# Shaping a nanobody against an archaeal glutaredoxin

Our target was a glutaredoxin from Methanomicrobiales, a member of a family of small redox proteins.

Here is its sequence: MSDSKNIIVYSLEVCPNCEILKSYLQKKEIMYTERSLDDPEALTDLRMNGIFVMEAPVLQIDEEYLTSKEIFAHGEVQNSVEELCKR

And here is the nanobody we started from: QVQLQESGGGLVQAGGSLRLSCAASGTISGIYNSGWYRQAPGKEREFVAAIDSDGGTAYADSVKGRFTISRDNAKNTVYLQMNSLKPEDTAVYYCAVEDLSDDGERYVKYWGQGTQVTVSS

The two are predicted to dock like this:
């Protein structure tokens, strides 16, 4: 039985915070998939889930979405992100 | 349309320095992110450094502490200061920019044509 959460990083290719988040998740051994914000379907899915910001990255954890302002503090990924991904 | 022109590449000895420039021209609604990528012969293009509109940066592990990305918004130019160069840094370096479309509803990515950096041992 799988107990891992469905974790999706919505990113842009040229994006410092996207690289920081991906490196953080990889170092914490958190598995994720990536969707591009260049993809109109990815943007549509975010809007359908109440995310209207044009900032990258956005982090999806199952049915919950974190915007960049919720992911980062002082240029670093907040410690609560690991807890949310593993809860 | 946005056009990107890289400059500043060349041949340099190991331990040396180079400064790359990427000048953006054309219609720019607002550069969101700028970055540098590189591709060595027979390898996939890899991320080097990026800078966002707020000045936040990220670097590939292989260049941290040696390379510094910066931008001059008045000139629409992004720079890559490359210090302590190693032969492994030999590659074509590409500038990339992500900007918003005219209607603000999607992102548009632009690439430069590349500039060669060759680091001799």
């Amino acid at each position: 039985m799988s107990d891992s959460k469905n974790i999706i990083v919505y990113s842009l290719e040229v994006c410092p915070n996207c690289e920081i988040l991906k490196s953080y998740l990889q170092k914490k051994e958190i598995m994720y998939t990536e969707r591009s914000l260049d993809d109109p379907e990815a943007l549509t899915d975010l809007r359908m889930n109440g995310i209207f910001v044009m900032e990258a990255p956005v982090l999806q954890i199952d049915e919950e979405y974190l915007t960049s302002k919720e992911i980062f503090a002082h240029g670093e990924v907040q410690n609560s992100v690991e807890e949310l991904c593993k809860r | 349309q946005v056009q990107l022109q890289e400059s500043g590449g060349g041949l340099v000895q190991a331990g040396g320095s180079l400064r790359l420039s990427c000048a953006a021209s054309g219609t720019i609604s607002g550069i969101y992110n700028s970055g540098w990528y590189r591709q060595a012969p027979g390898k996939e293009r890899e991320f080097v450094a990026a800078i966002d509109s707020d000045g936040g940066t990220a670097y590939a592990d292989s260049v941290k502490g040696r390379f510094t990305i910066s931008r001059d918004n008045a000139k629409n130019t992004v720079y890559l200061q490359m210090n302590s160069l190693k032969p492994e840094d030999t590659a074509v370096y590409y500038c990339a920019v992500e900007d918003l479309s005219d209607d603000g509803e999607r992102y548009v990515k632009y690439w430069g044509q590349g500039t060669q950096v060759t680091v001799s041992s």

The site centred on a target loop, Leu12 to Cys15, and the helix that began at Pro16. It offered hydrophobic side chains, exposed backbone and the acidic Glu13 and Asp38, with Met54 to Ala56 alongside. Numbering runs sequentially along each chain, without an antibody scheme.

Keep in mind that the structures were modelled and every binding effect was predicted, not measured. Each candidate carried substitutions in the binder and was compared with the running best, initially the starting design.

## 1. p.Asp52Val

We began in CDR2, where Asp52 rested against target Pro16. Valine was predicted to be damaging. No reliable pose emerged, so we can only infer that a branched hydrophobic group suited this spot less than a polar one.

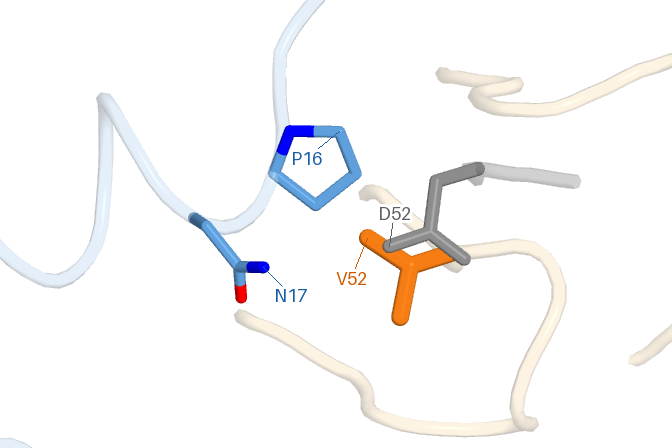
The p.Asp52Val substitution, with the old side chain gray, the new one orange, and target Pro16 and Asn17 blue. Only one of the repeated predictions is pictured each time, with dashes for its possible hydrogen bonds; the description keeps to bonds found in a majority of the models.

## 2. p.Ala50Tyr

Nearby, binder Ala50 also lay against target Pro16. With tyrosine there, the candidate was far inferior by the score. Its placement was uncertain, but a ring may have overfilled a space sized for a methyl group.

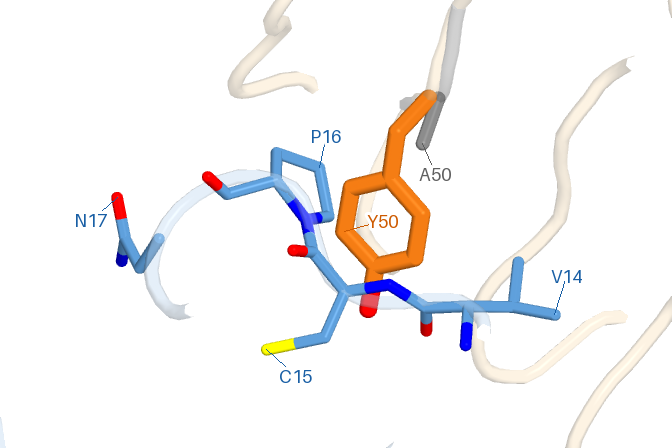
Here p.Ala50Tyr is overlaid on the earlier pose, beside target Val14 to Asn17.

## 3. p.Ala96Glu

At the base of CDR3, Ala96 just grazed target Val14. Glutamate was predicted to be severely damaging. No dependable contacts could be assigned, though burying a charge beside valine would plausibly be costly.

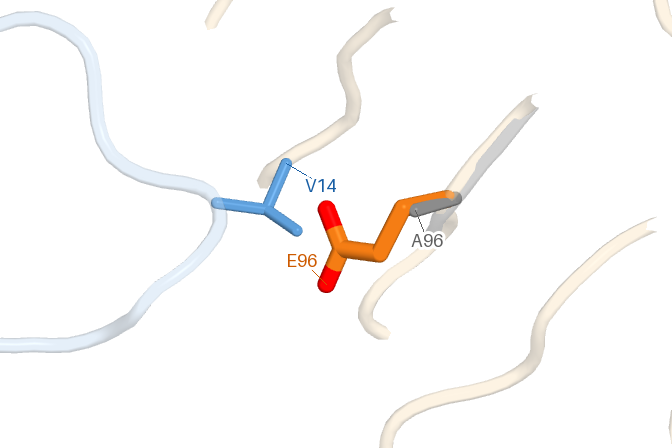
Target Val14 is shown with p.Ala96Glu, superimposed on the earlier pose.

## 4. p.Glu98Tyr

Glu98 in CDR3 contacted target Leu12 and Val14, hydrogen-bonded to the backbone of Glu13 and Val14, and sat near the like-charged Asp38. By the score, tyrosine was greatly inferior. The pose was unresolved; perhaps a rigid ring could not fit where a flexible chain had reached the backbone.

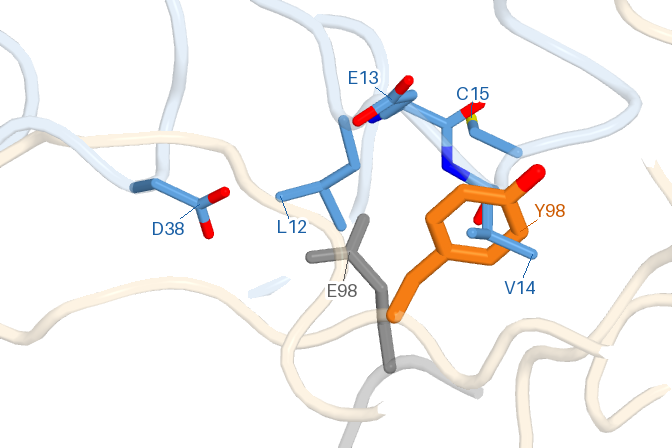
The earlier pose with p.Glu98Tyr overlaid, among target Leu12 to Cys15 and Asp38.

## 5. p.Ile31Leu and p.Ala58Val

Now a pair: Ile31 in CDR1 had no lasting target contact, while Ala58 in CDR2 leaned on target Pro16. Together, the substitutions were predicted to be strongly damaging. Crowding near the proline was one possibility, but the model gave no trustworthy arrangement, and neither change was tested alone.

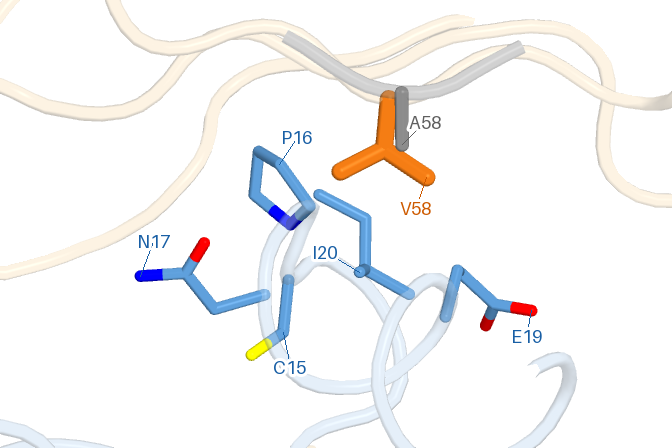
An overlay of p.Ala58Val on the earlier pose, near target Pro16, Glu19 and Ile20.

## 6. p.Gly35Arg and p.Tyr107Arg

Gly35 in CDR1 brushed target Val14. Tyr107 in CDR3 lay against target Leu12, Leu37 and Met54, and hydrogen-bonded to the Met54 backbone. The double arginine candidate proved far inferior by the score. It could not be placed reliably, and either large, charged side chain might have been unwelcome beside these hydrophobic residues.

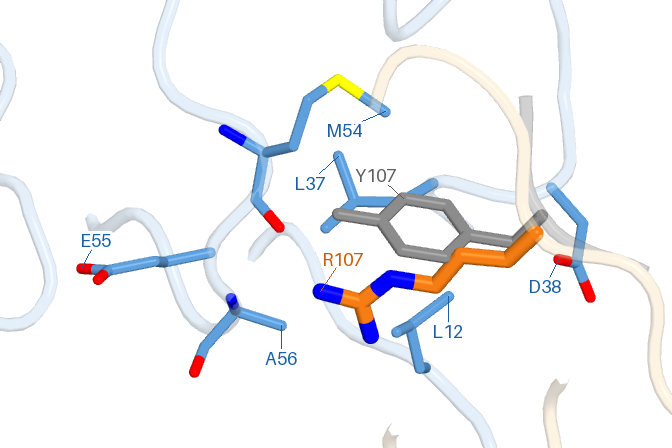
Target Leu12, Leu37, Asp38 and Met54 appear with p.Tyr107Arg, laid onto the earlier pose.

## 7. p.Ser34Leu and p.Tyr107Leu

Here leucine replaced both Ser34 in CDR1, which scarcely reached target Val14, and the same Tyr107. This was predicted to be heavily damaging. With no clear pose, the cause stayed open: leucine lacked tyrosine's reach and hydroxyl, but added bulk at 34 could also have disturbed CDR1.

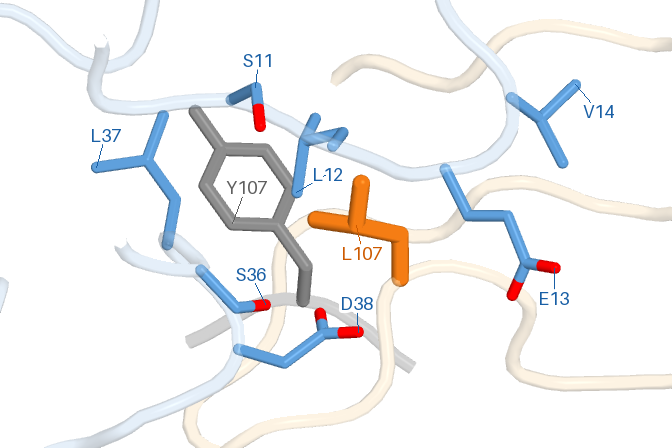
Here p.Tyr107Leu is set onto the earlier pose, near target Leu12, Glu13, Leu37 and Asp38.

## 8. p.Tyr32Ile

Tyr32 in CDR1 touched target Leu12 and hydrogen-bonded to the backbone of target Ala56. Isoleucine was inferior by the score. Its contacts remained uncertain, although a shorter side chain with no polar group probably could not serve both roles.

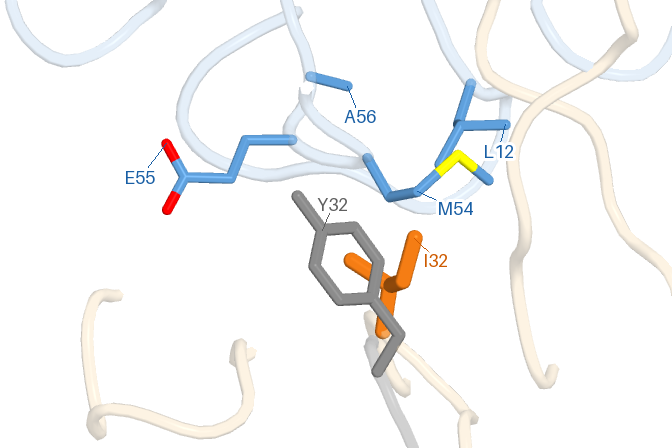
The p.Tyr32Ile substitution on the earlier pose, with target Leu12 and Met54 to Ala56.

## 9. p.Asn33Ser and p.Thr57Tyr

Asn33 in CDR1 nestled against target Val14 and hydrogen-bonded to its backbone, while Thr57 in CDR2 skimmed target Pro16 and Ile20. Changing both was predicted to be very damaging. No convincing complex resulted. Serine may have been too short for that bond, though the tyrosine could equally have been responsible.

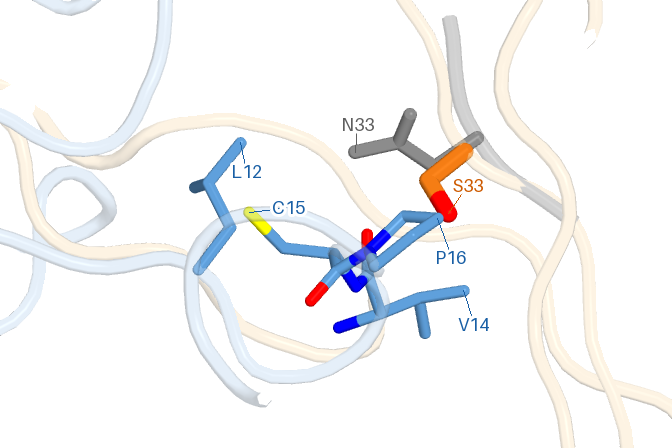
Target Leu12 and Val14 to Pro16 accompany p.Asn33Ser, overlaid on the earlier pose.

## 10. p.Asn33Phe

What about changing Asn33, that partner of target Val14, by itself? Phenylalanine came out far inferior by the score. The geometry was unsettled, but losing a hydrogen-bonding amide while adding a large ring offered a likely explanation.

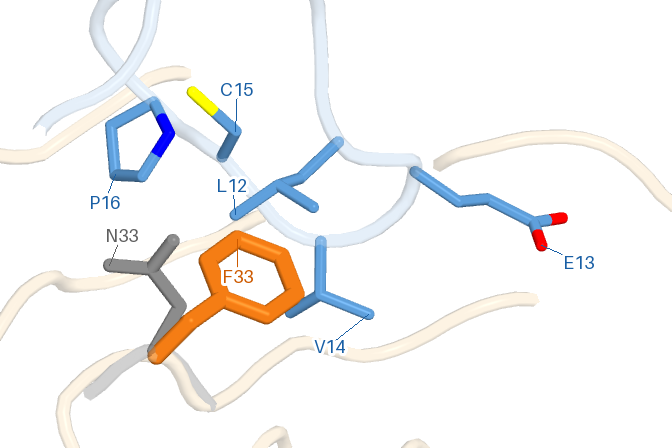
An overlay of p.Asn33Phe on the earlier pose, beside target Leu12 to Pro16.

## 11. p.Leu100Gly

Leu100 in CDR3 made only glancing contact with target Met54. Removing its side chain was predicted to be damaging. There was no firm pose, and so slight a contact hardly explained the result; glycine may have loosened the loop.

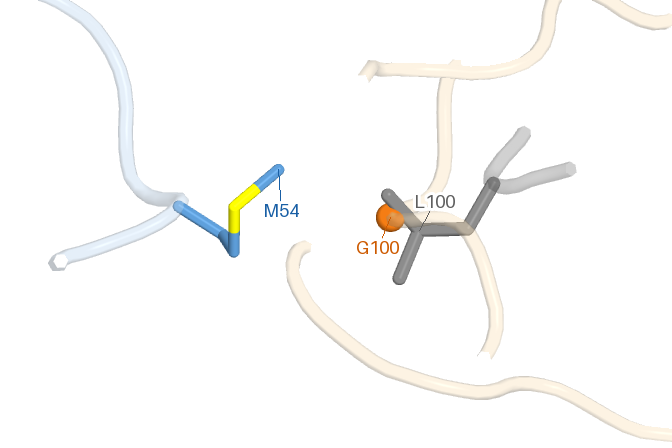
A close view of p.Leu100Gly with target Met54.

## 12. p.Asp52Trp

We returned to binder Asp52, against target Pro16. Tryptophan was far inferior to the running best by the score. Again the placement was doubtful. Since the setback exceeded valine's, bulk may have compounded the loss of polarity.

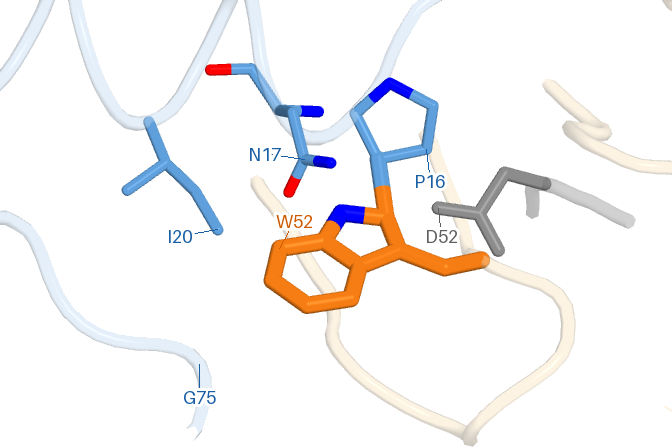
The p.Asp52Trp substitution beside target Pro16, Asn17, Ile20 and Gly75.

## 13. p.Leu100Val

Valine next replaced binder Leu100, at the fringe of target Met54. It was predicted to be severely damaging, leaving the starting design as the running best. No secure pose explained why it fared worse than glycine. Perhaps branching close to the backbone distorted a loop shape that leucine supported.

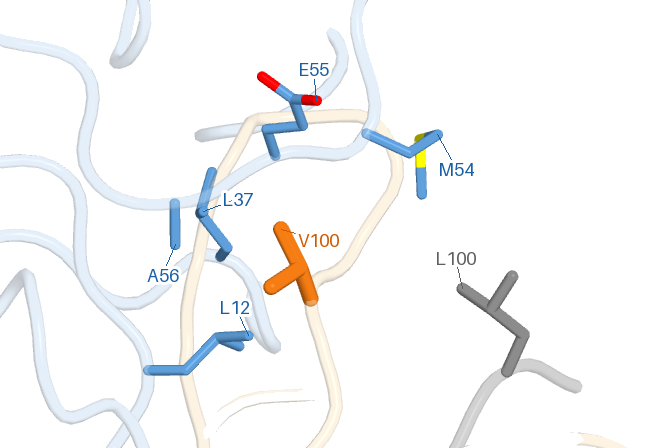
The earlier pose with p.Leu100Val superimposed, near target Leu12, Leu37 and Met54.

## 14. p.Glu98Arg and p.Asp103Thr

Recall that binder Glu98 held the target's Leu12 to Val14 stretch, close to Asp38. Asp103, also in CDR3, had no persistent target contact. This pair was predicted to be advantageous, and both substitutions entered the running best.

Arg98 still contacted Leu12 and Val14 and kept the backbone hydrogen bond to Glu13, losing the one to Val14. It also formed a salt bridge with Asp38, while Thr103 made no steady contact. Turning repulsion into attraction was the likeliest reason, though no candidate isolated it.

Elsewhere, binder Tyr37 moved its backbone hydrogen bond from target Glu13 to Val14, binder Lys109 gained contact with Val14, and binder Tyr107 let go of target Leu12 and Leu37.

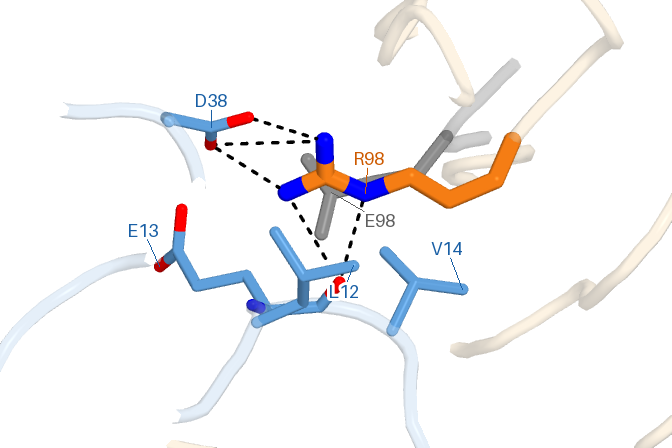
A close view of p.Glu98Arg with target Leu12, Glu13, Val14 and Asp38.

## 15. p.Gly56Tyr

Gly56 in CDR2 had only a faint contact with target Pro16. Tyrosine was superior by the score and was carried forward. It settled against target His74 and Gly75, which suggested that this edge of the interface had room for a ring to cover additional surface.

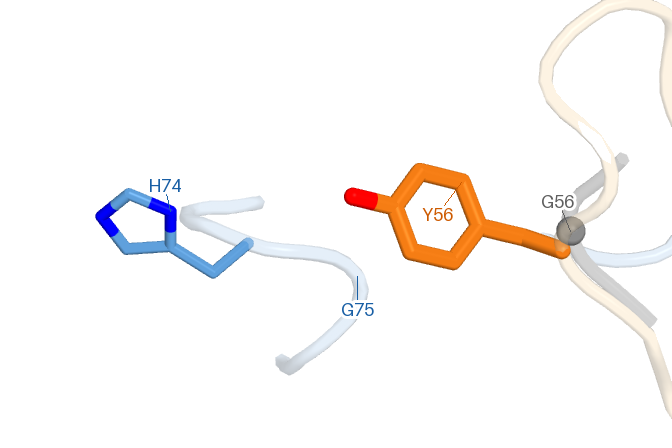
Target His74 and Gly75 are shown with p.Gly56Tyr.

## 16. p.Asp52Asn

Binder Asp52, still resting on target Pro16, became its amide counterpart. The substitution was predicted to be advantageous and joined the running best. Asn52 kept the same partner, so contacts alone did not explain the gain. Unlike valine or tryptophan, it preserved shape and polarity while shedding charge, possibly making it easier to bury against proline.

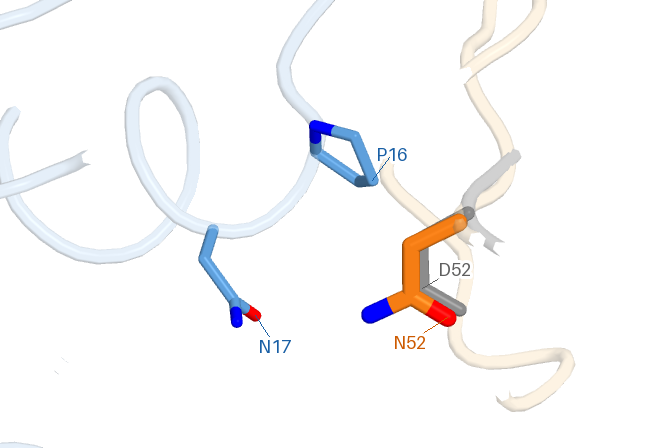
The p.Asp52Asn substitution next to target Pro16 and Asn17.

## What this target asked of a binder

The overall best was candidate 16, carrying p.Asp52Asn, p.Gly56Tyr, p.Glu98Arg and p.Asp103Thr. It was far superior to the start by the score, although its interface was predicted with only moderate confidence.

Here is its sequence: QVQLQESGGGLVQAGGSLRLSCAASGTISGIYNSGWYRQAPGKEREFVAAINSDGYTAYADSVKGRFTISRDNAKNTVYLQMNSLKPEDTAVYYCAVRDLSDTGERYVKYWGQGTQVTVSS

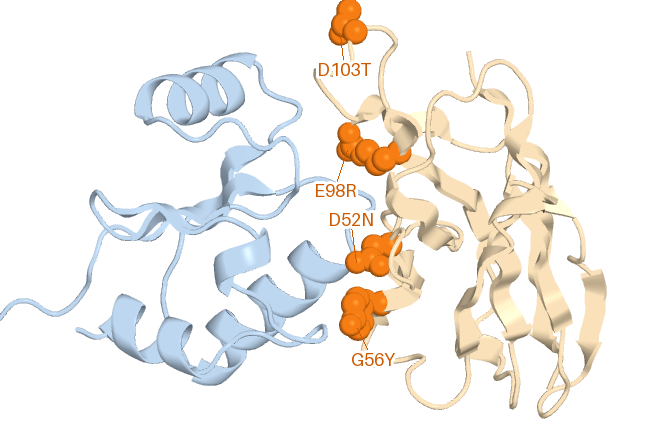
The whole final complex, with the target pale blue, the binder pale orange and side chains that differ from the start as orange spheres.

So what should you take away? Along the target's Glu13 and Val14 backbone, the predictions favored hydrogen-bonding side chains: binder Asn33, Tyr37 and Arg98. They also favored positive charge facing the nearby acids, with binder Arg98 paired to target Asp38, and binder Arg45 and Lys109 to target Glu13.

Around target Pro16, the preferred binder kept small alanines at 50 and 58 and had a compact, neutral, polar residue at 52. Aromatic rings served on the flanks: binder Tyr56 on target His74 and Gly75, Phe47 on target Glu19, Tyr32 on target Glu55 and Ala56, and Tyr107 on target Met54.

The predictions argued against rings at binder positions 33, 50, 52 and 98, an acid at 96, and trading away Tyr32 or, less certainly, Tyr107. They also favored leaving Leu100 alone, a reminder that a residue with little target contact may still matter.